Tuning a minibinder for a SnoaL-like protein from Collinsella

A histidine on a strand of the target, a SnoaL-like domain-containing protein from Collinsella, offers a binder both hydrogen bonds and a ring to lean on. Around it lie valines, another histidine and, farther across the strands, a tyrosine.

Target sequence: MRVPLAHRSPTEMTSAFVHALWEGDGLDWLVGATAEDFIWIALAEEESCLDRAQAQEVYLARRDSFRGFKIVDECFEETVPSGPLRVVAGKIEFEDGYQGEAPCMHTEYVTAVLHWEDDCREFVHLHTSISKPFRK

Starting binder, 77 residues: GREENIRLQKRVLRLSRERGMSLLEASYAATVAFLQANGILNEKTSMIGHTRLMEHGYSDEEAKEVLKRAQEIVAEA

A model of the two together, with the target as the first chain:
């Protein structure tokens, strides 16, 4: 398992996870950095409440769409900054690279909850919700 | 256990949708259920949903009502 245990804060780990997801490399994270009871709540999906296996399946099916995104800005903050469960809230702004169309800007709001102990640093909850697209 | 956390979130999302909440609203209700079940729902984390709803165009009053409804559904579930 490739879990970045030693050198990252919950905020840095959340940023890395989101970047991996939006760069098309997120499957390794969904396999290796998530708890057995992980849930991803994602508004743009037919099934909005995805358990760990469902998240892997849906991500793999949609992977090419994620590879077309470019994150251009982000901010994250720990809202529960201590204890064995950490909460990180924030947002990213990204461009889609949709085939045959001019790129639109999107804002994706992110809430992540992580187990955070010496021997266990993994995501247990991810909530992503996209705003209406806009042009720059 | 762990399976109970998964079932809770899925149930809350489904109940919220059945009660006429939008997908966005129901999704925040499921997150509230998770935070509460794990003992990390507090003044700061309860405002995540309020703030996000306002960023999606809800008024202050609309966001308060959504979160009140979400908490009622979580208590029922």
């Amino acid at each position: 398992m490739r879990v970045p245990l030693a050198h990252r804060s919950p905020t840095e780990m959340t940023s890395a996870f989101v970047h991996a997801l939006w760069e098309g490399d997120g499957l390794d994270w969904l396999v290796g950095a998530t708890a057995e009871d992980f849930i991803w709540i994602a508004l743009a999906e037919e099934e909005s409440c995805l358990d760990r296996a469902q998240a892997q399946e849906v991500y793999l099916a949609r992977r090419d769409s994620f590879r077309g995104f470019k994150i251009v800005d982000e901010c994250f903050e720990e809202t529960v900054p201590s204890g064995p469960l950490r909460v990180v809230a924030g947002k990213i702004e990204f461009e889609d690279g949709y085939q045959g169309e001019a790129p639109c800007m999107h804002t994706e709001y992110v809430t992540a909850v992580l187990h955070w102990e010496d021997d266990c640093r993994e995501f247990v909850h991810l909530h992503t919700s996209i705003s209406k697209p806009f042009r720059k | 256990g762990r399976e109970e956390n998964i079932r809770l979130q899925k149930r809350v999302l489904r109940l919220s949708r059945e009660r006429g909440m939008s997908l966005l609203e129901a999704s925040y209700a499921a997150t509230v259920a998770f935070l509460q079940a794990n003992g990390i729902l507090n003044e700061k984390t309860s405002m995540i949903g309020h703030t996000r709803l306002m960023e999606h165009g809800y008024s202050d009053e609309e966001a308060k009502e959504v979160l009140k409804r979400a908490q009622e559904i979580v208590a029922e579930a």

That histidine is the target's His125, and the binder's second helix lies against it, with the first and third helices extending the interface. All structures and binding outcomes here are computed, not measured. Each variant makes two binder mutations in the running best, initially the starting design, so neither mutation's effect is seen alone.

Do Ile40Val and Arg52Phe give better predicted affinity than the running best has? Loop residue Ile40 touches target Leu85. Arg52, in helix 3, lies against target Tyr109 and hydrogen-bonds to the backbone of target Gly90.

Result: No, poorer predicted affinity. Val40 adds target Val80 and Val87, while Phe52 meets target Tyr109 and Ser129 but cannot make the backbone bond. The binder's Tyr28 and Thr31 also lose hydrogen bonds, which the added packing may not repay.

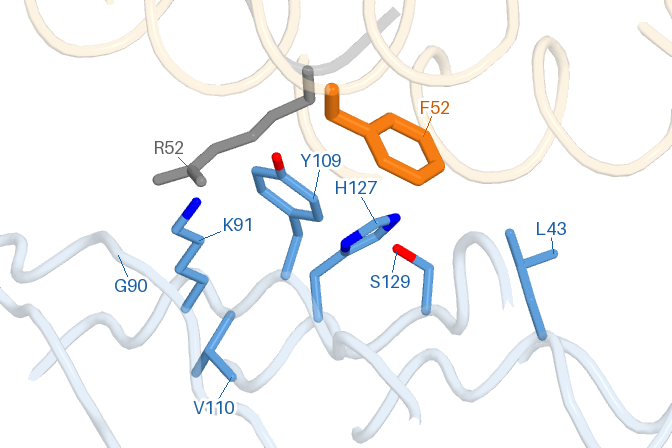
Arg52Phe, with the old side chain gray, the new one orange, and target residues including Gly90, Tyr109 and Ser129 blue. Only one of the repeated predictions is pictured each time, with dashes for its possible hydrogen bonds; the text follows the consensus of the predictions, so the two can differ.

Are Ile6Lys and Leu24Ile a help, a hindrance, or neither? Ile6, in helix 1, rests on target Asp37, Ile39 and Asp51; Leu24, in helix 2, grazes target Leu43 and Ser129.

Result: A large predicted hindrance. Ile24 settles against target Leu43, but Lys6 keeps only target Ile39. Despite the nearby aspartates, this spot may prefer a branched hydrocarbon to a flexible, charged chain.

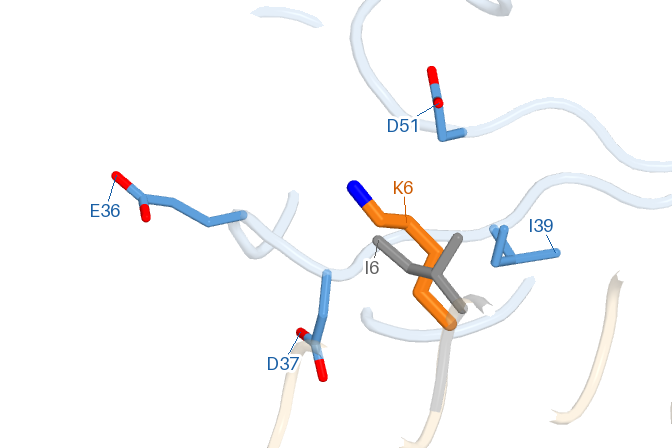
Ile6Lys beside target Asp37, Ile39 and Asp51.

Does the variant with Ala30Met and Phe34Tyr hold the target more tightly? Both sit in helix 2, where Ala30 skims target Ile41 and Phe34 nestles against target Val113, Val124 and His125.

Result: Seemingly not; its modelled grip loosens greatly. The binder shifts, with Met30 on target His125 and Tyr34 over at target Leu85. Extra bulk at either position could be displacing the helix.

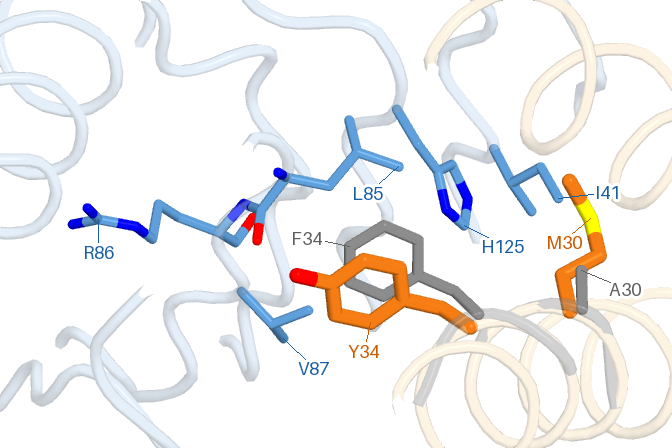
Phe34Tyr and Ala30Met near target Ile41, Leu85 and His125, with the old binder laid onto the new pose.

Suppose someone swaps in Arg2Glu and Phe34Leu. Is that an upgrade? Arg2, in helix 1, touches target Asp37, and Phe34 covers the target's patch of Val113, Val124 and His125.

Result: No, a steep predicted downgrade. The binder cannot be placed reliably, so there are no new contacts to read. Repulsion between Glu2 and target Asp37 is one possible cause, and loss of the aromatic ring another.

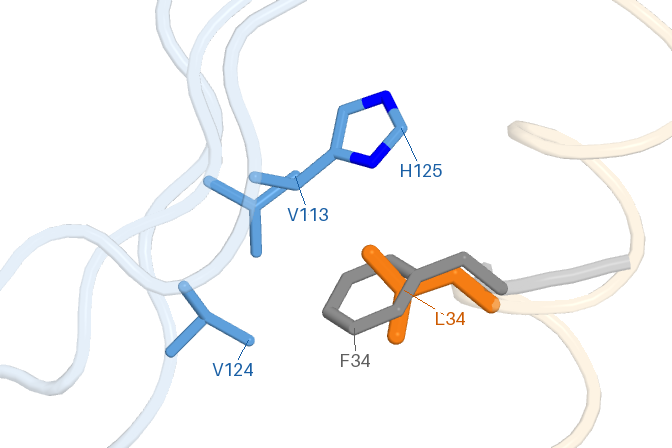
Phe34Leu with target Val113, Val124 and His125.

Claim: the variant with Phe34Leu and Lys64Glu binds about as well as the running best. True or false? Phe34 occupies the same patch, while Lys64, in helix 4, has no lasting contact with the target.

Result: False; it is predicted to bind far worse. Leu34 keeps target Val113 and His125 but misses Val124, and hydrogen bonds elsewhere disappear. Since Glu64 also stays off the target, the smaller leucine is the likelier cause, though a charge effect remains possible.

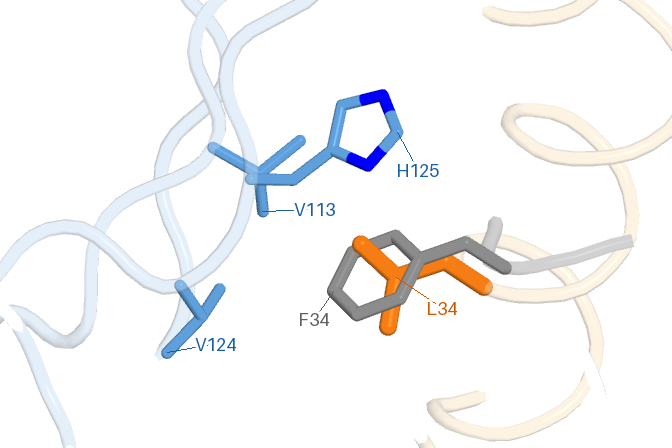
Phe34Leu alongside target Val113, Val124 and His125.

Do Phe34Tyr and Thr45Arg improve on the running best's predicted affinity? The first adds a hydroxyl to the ring on the valine patch; the second replaces a helix 3 threonine touching target Val87.

Result: No, much poorer predicted affinity. Tyr34 retains target Val113 and His125 without Val124, and Arg45 finds no stable partner. Both put more polar groups near valines, which plausibly suits them badly.

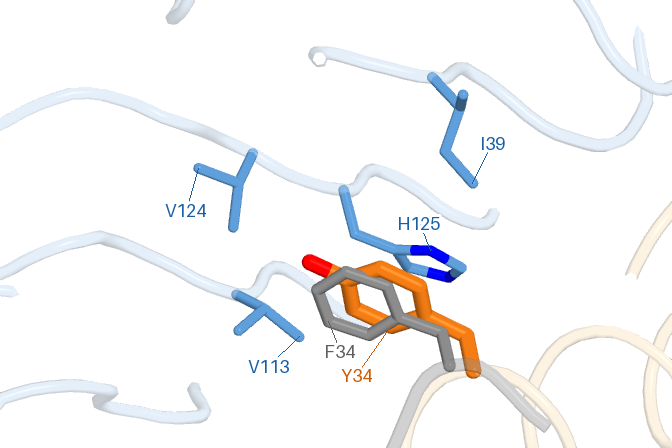
Phe34Tyr among target Ile39, Val113, Val124 and His125.

What is the verdict on Asn42Leu and Ile48Leu: help, hindrance, or neither? Loop residue Asn42 brushes target Val80, and Ile48, in helix 3, sits against target Thr79 and Ala89.

Result: A hindrance to predicted binding. Leu42 makes no lasting contact, Leu48 moves to target Thr111, and the binder's Thr45 leaves target Val87. Isoleucine's branching close to the backbone may seat helix 3 better.

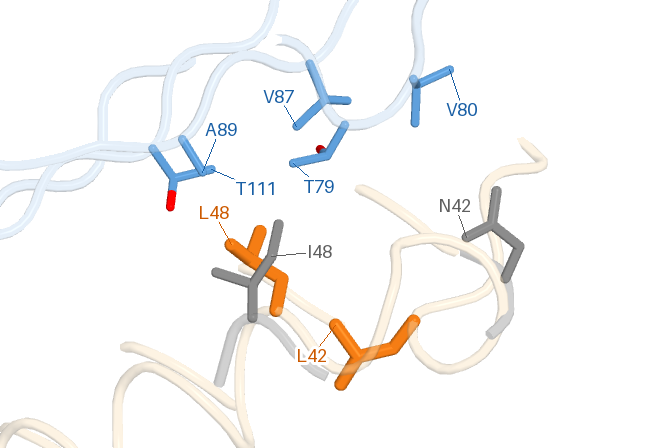
Ile48Leu and Asn42Leu near target Thr79, Val80, Ala89 and Thr111.

Does the variant with Arg2Ile and Gln9Tyr hold on more tightly? In helix 1, Arg2 meets target Asp37, while Gln9 touches target Ile39 and hydrogen-bonds to target His125.

Result: Seemingly not; its computed grip loosens sharply. No dependable arrangement of the complex emerges, so contacts cannot explain the result. Tyrosine may be too large for glutamine's place, or the positive charge near target Asp37 may be missed.

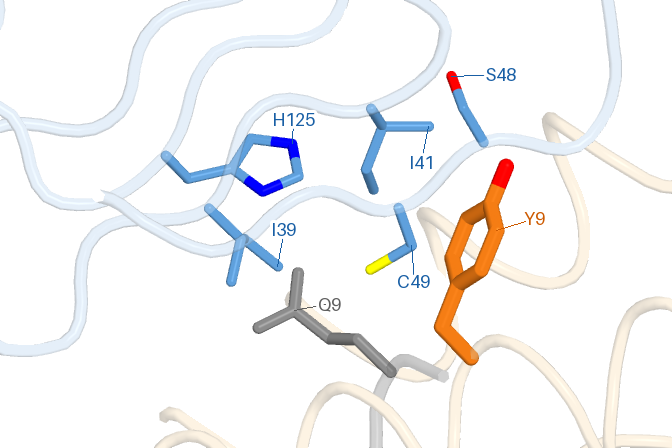
Gln9Tyr with target Ile39, Ile41 and His125.

Would swapping in Phe34Leu and Leu35Met be an upgrade? Phe34 lies on the valine patch, and its helix 2 neighbour Leu35 only just reaches target Val87 and Val113.

Result: No, a large predicted downgrade. Met35 leans on target Val87, but the binder shifts, leaving Leu34 with just a faint touch on target Leu85. The binder's Ile6 also loses target Ile39 and Asp51. Phenylalanine may help fix the whole binder's position.

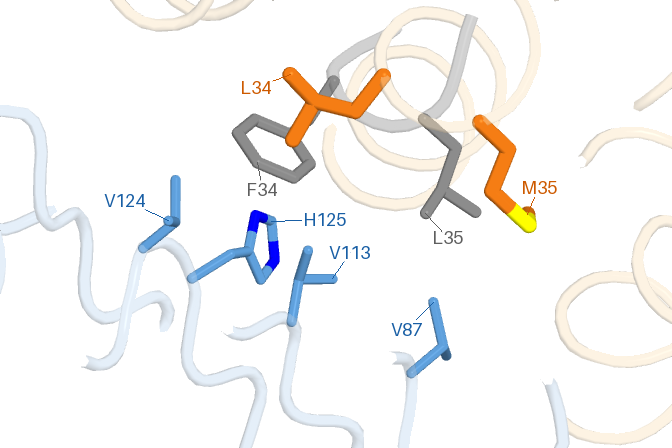
Phe34Leu and Leu35Met beside target Val87, Val113, Val124 and His125.

Claim: Phe34Tyr with Glu55Asn leaves binding about equal. True or false? Phe34 contacts target Val113, Val124 and His125, and Glu55, in helix 3, lies against target Tyr109.

Result: False; predicted binding is far worse. Both new residues keep the old partners, so their own contacts do not explain it. Elsewhere the binder's Tyr28 loses target His127 and Ser129. Burying the new hydroxyl beside valines might also be costly.

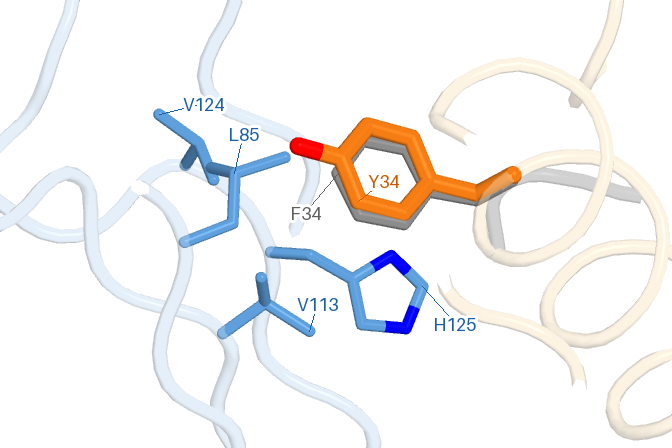
Phe34Tyr with target Leu85, Val113, Val124 and His125.

Do Asn5Ala and Leu24Ser bring better predicted affinity? Both old residues make only glancing contact: Asn5, in helix 1, with target Asp37, and Leu24 with target Leu43 and Ser129.

Result: No, poorer predicted affinity. Ala5 has no regular partner, and Ser24 meets target Phe134. The binder's Arg2 gains a salt bridge to target Asp37, but its Ile6 and Gln9 lose some packing, suggesting that helix 1 sits less snugly.

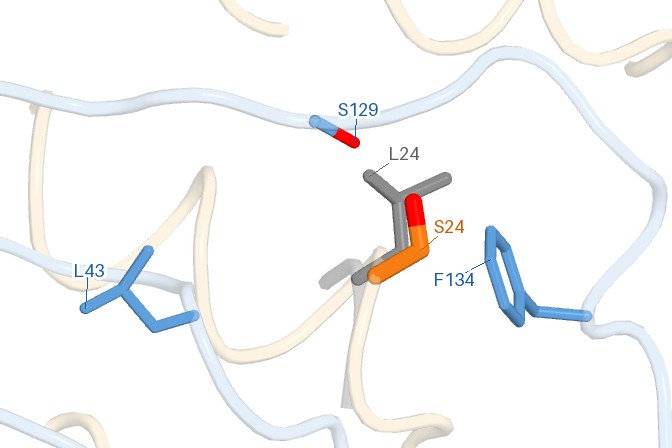
Leu24Ser near target Leu43, Ser129 and Phe134.

Are Ile6Val and Lys44Glu a help, a hindrance, or neither? Ile6 touches target Asp37, Ile39 and Asp51, while Lys44, in helix 3, skims target Glu77 and Thr79.

Result: A predicted help, and both mutations enter the running best. Val6 keeps target Asp37 and Ile39, the binder's Lys10 now lies against target Asp51, and Glu44 rests on target Thr79. Valine may preserve the branched nonpolar contact while leaving Lys10 more room, though Glu44 could equally be responsible.

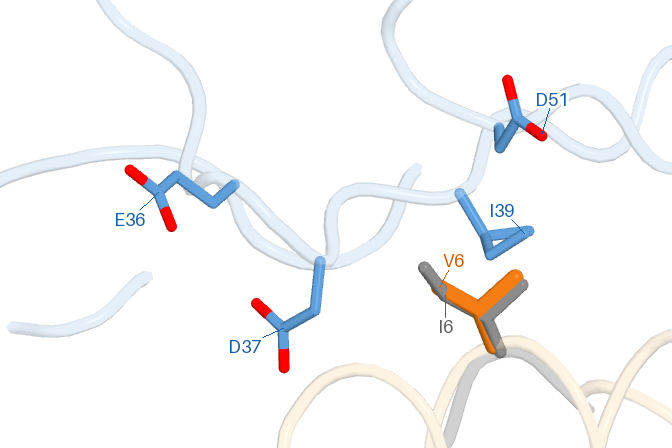
Ile6Val beside target Asp37, Ile39 and Asp51.

Does adding Leu23Gln and Arg52Gln make the binder hold on more tightly? Leu23, in helix 2, touches target Leu43; Arg52 still meets target Tyr109 and bonds to the backbone of target Gly90.

Result: Seemingly yes, as modelled, and this variant becomes the running best. Gln23 hydrogen-bonds to target Ser48. Gln52 keeps target Tyr109 and bonds to the target's Thr111 and Val110 backbone. The binder's Glu44 and His56 gain hydrogen bonds too. A shorter side chain that both donates and accepts hydrogen bonds may let helix 3 fit the strands more closely.

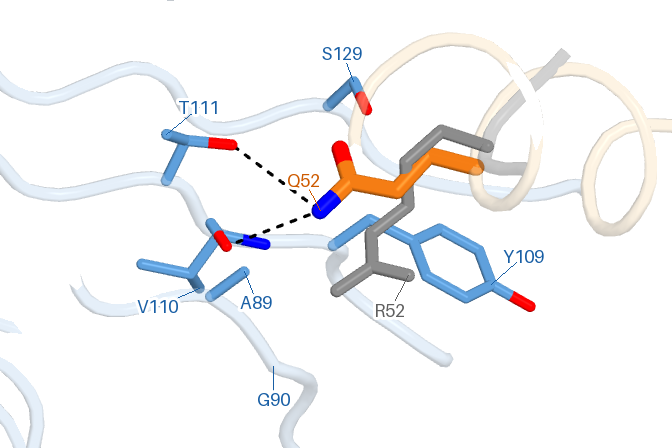
Arg52Gln among target Gly90, Tyr109, Val110 and Thr111.

Suppose Tyr28Lys and Gln52Asp go in. Is that an upgrade? Tyr28, in helix 2, lies against target His127 and bonds to target Ser129; Gln52 engages target Tyr109, Val110 and Thr111.

Result: No, a large predicted downgrade. Lys28 bonds to target His127, and Asp52 bonds to target Ser129, giving up all of glutamine's partners. Aspartate is shorter, charged and normally unable to donate a hydrogen bond, so it probably cannot stand in for the amide.

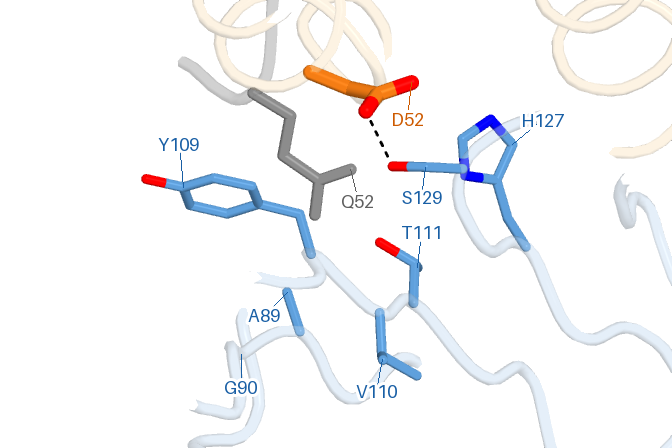
Gln52Asp with target Tyr109, Val110, Thr111 and Ser129.

Claim: the variant with Phe34Ile and Glu44Gly and the running best bind about equally. True or false? Phe34 covers the valine patch; Glu44 touches target Thr79 and Val80, bonding to the latter's backbone.

Result: False; the variant is predicted to bind far worse. Ile34 keeps only target His125, and Gly44 loses touch with the target. Isoleucine probably lacks the ring's reach, and glycine may also weaken helix 3.

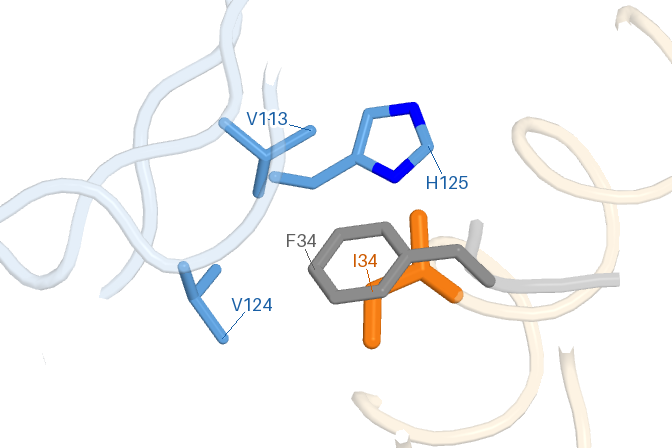
Phe34Ile beside target Val113, Val124 and His125.

Do Tyr28Arg and His56Ser give better predicted affinity than the running best has? Tyr28 engages target His127 and Ser129. His56, in helix 3, touches target Tyr109, Ser129 and Ser131, hydrogen-bonding to Ser129.

Result: No, poorer predicted affinity. Arg28 bonds to target Thr111 and His127, but Ser56 merely grazes target Tyr109, and the binder's Ser27 and Glu55 lose hydrogen bonds. The new bonds apparently do not make up for what the two rings provide.

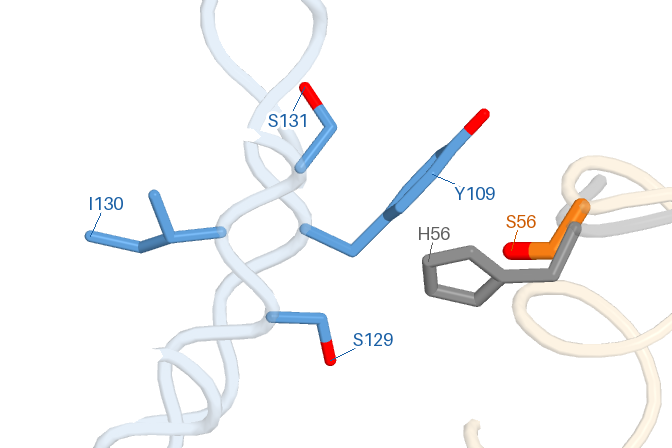
His56Ser near target Tyr109, Ser129 and Ser131.

The best design overall carries Ile6Val, Leu23Gln, Lys44Glu and Arg52Gln. It is predicted to bind far better than the start, and its interface is modelled with confidence.

Final sequence: GREENVRLQKRVLRLSRERGMSQLEASYAATVAFLQANGILNEETSMIGHTQLMEHGYSDEEAKEVLKRAQEIVAEA

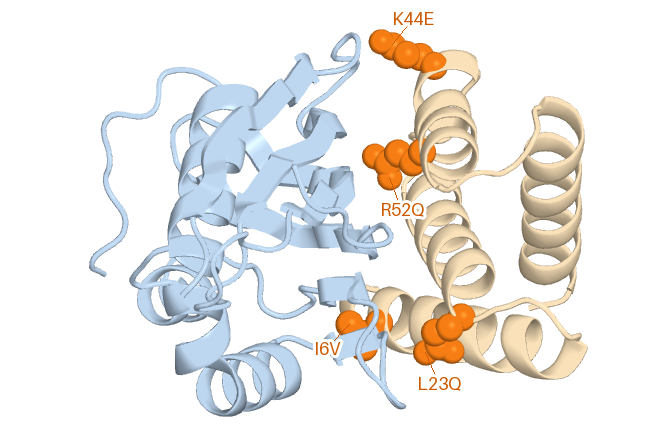
The whole final complex, with the target pale blue, the binder pale orange, and side chains that differ from the start as orange spheres.

What does this target want from a binder? At the centre, the predictions favor phenylalanine at binder position 34, spanning target Val113, Val124 and His125. Every variant with tyrosine, leucine or isoleucine there fares far worse, although each carries a second mutation. Nearby, the binder's small hydroxyl-bearing Ser27 and Thr31 bond to the target's histidines, and tyrosine at position 28 appears preferable to lysine or arginine.

Along helix 1, the predictions favor a branched nonpolar residue at position 6, glutamine at 9 for target His125, and positive charges at 2 and 10 facing target Asp37 and Asp51. Along helix 3, they favor threonine at 45 and isoleucine at 48 for packing, glutamate at 44 and glutamine at 52 for bonds to the target's backbone, and histidine at 56 beside target Tyr109. In helix 2, glutamine at 23 adds a bond to target Ser48.

With the caution that paired mutations require, the predictions argue against lysine at binder position 6, tyrosine at 9, phenylalanine or aspartate at 52, and very small residues at 44 or 56. They also discourage judging a mutation by one new contact, since many of these variants gain one while losing others across the interface.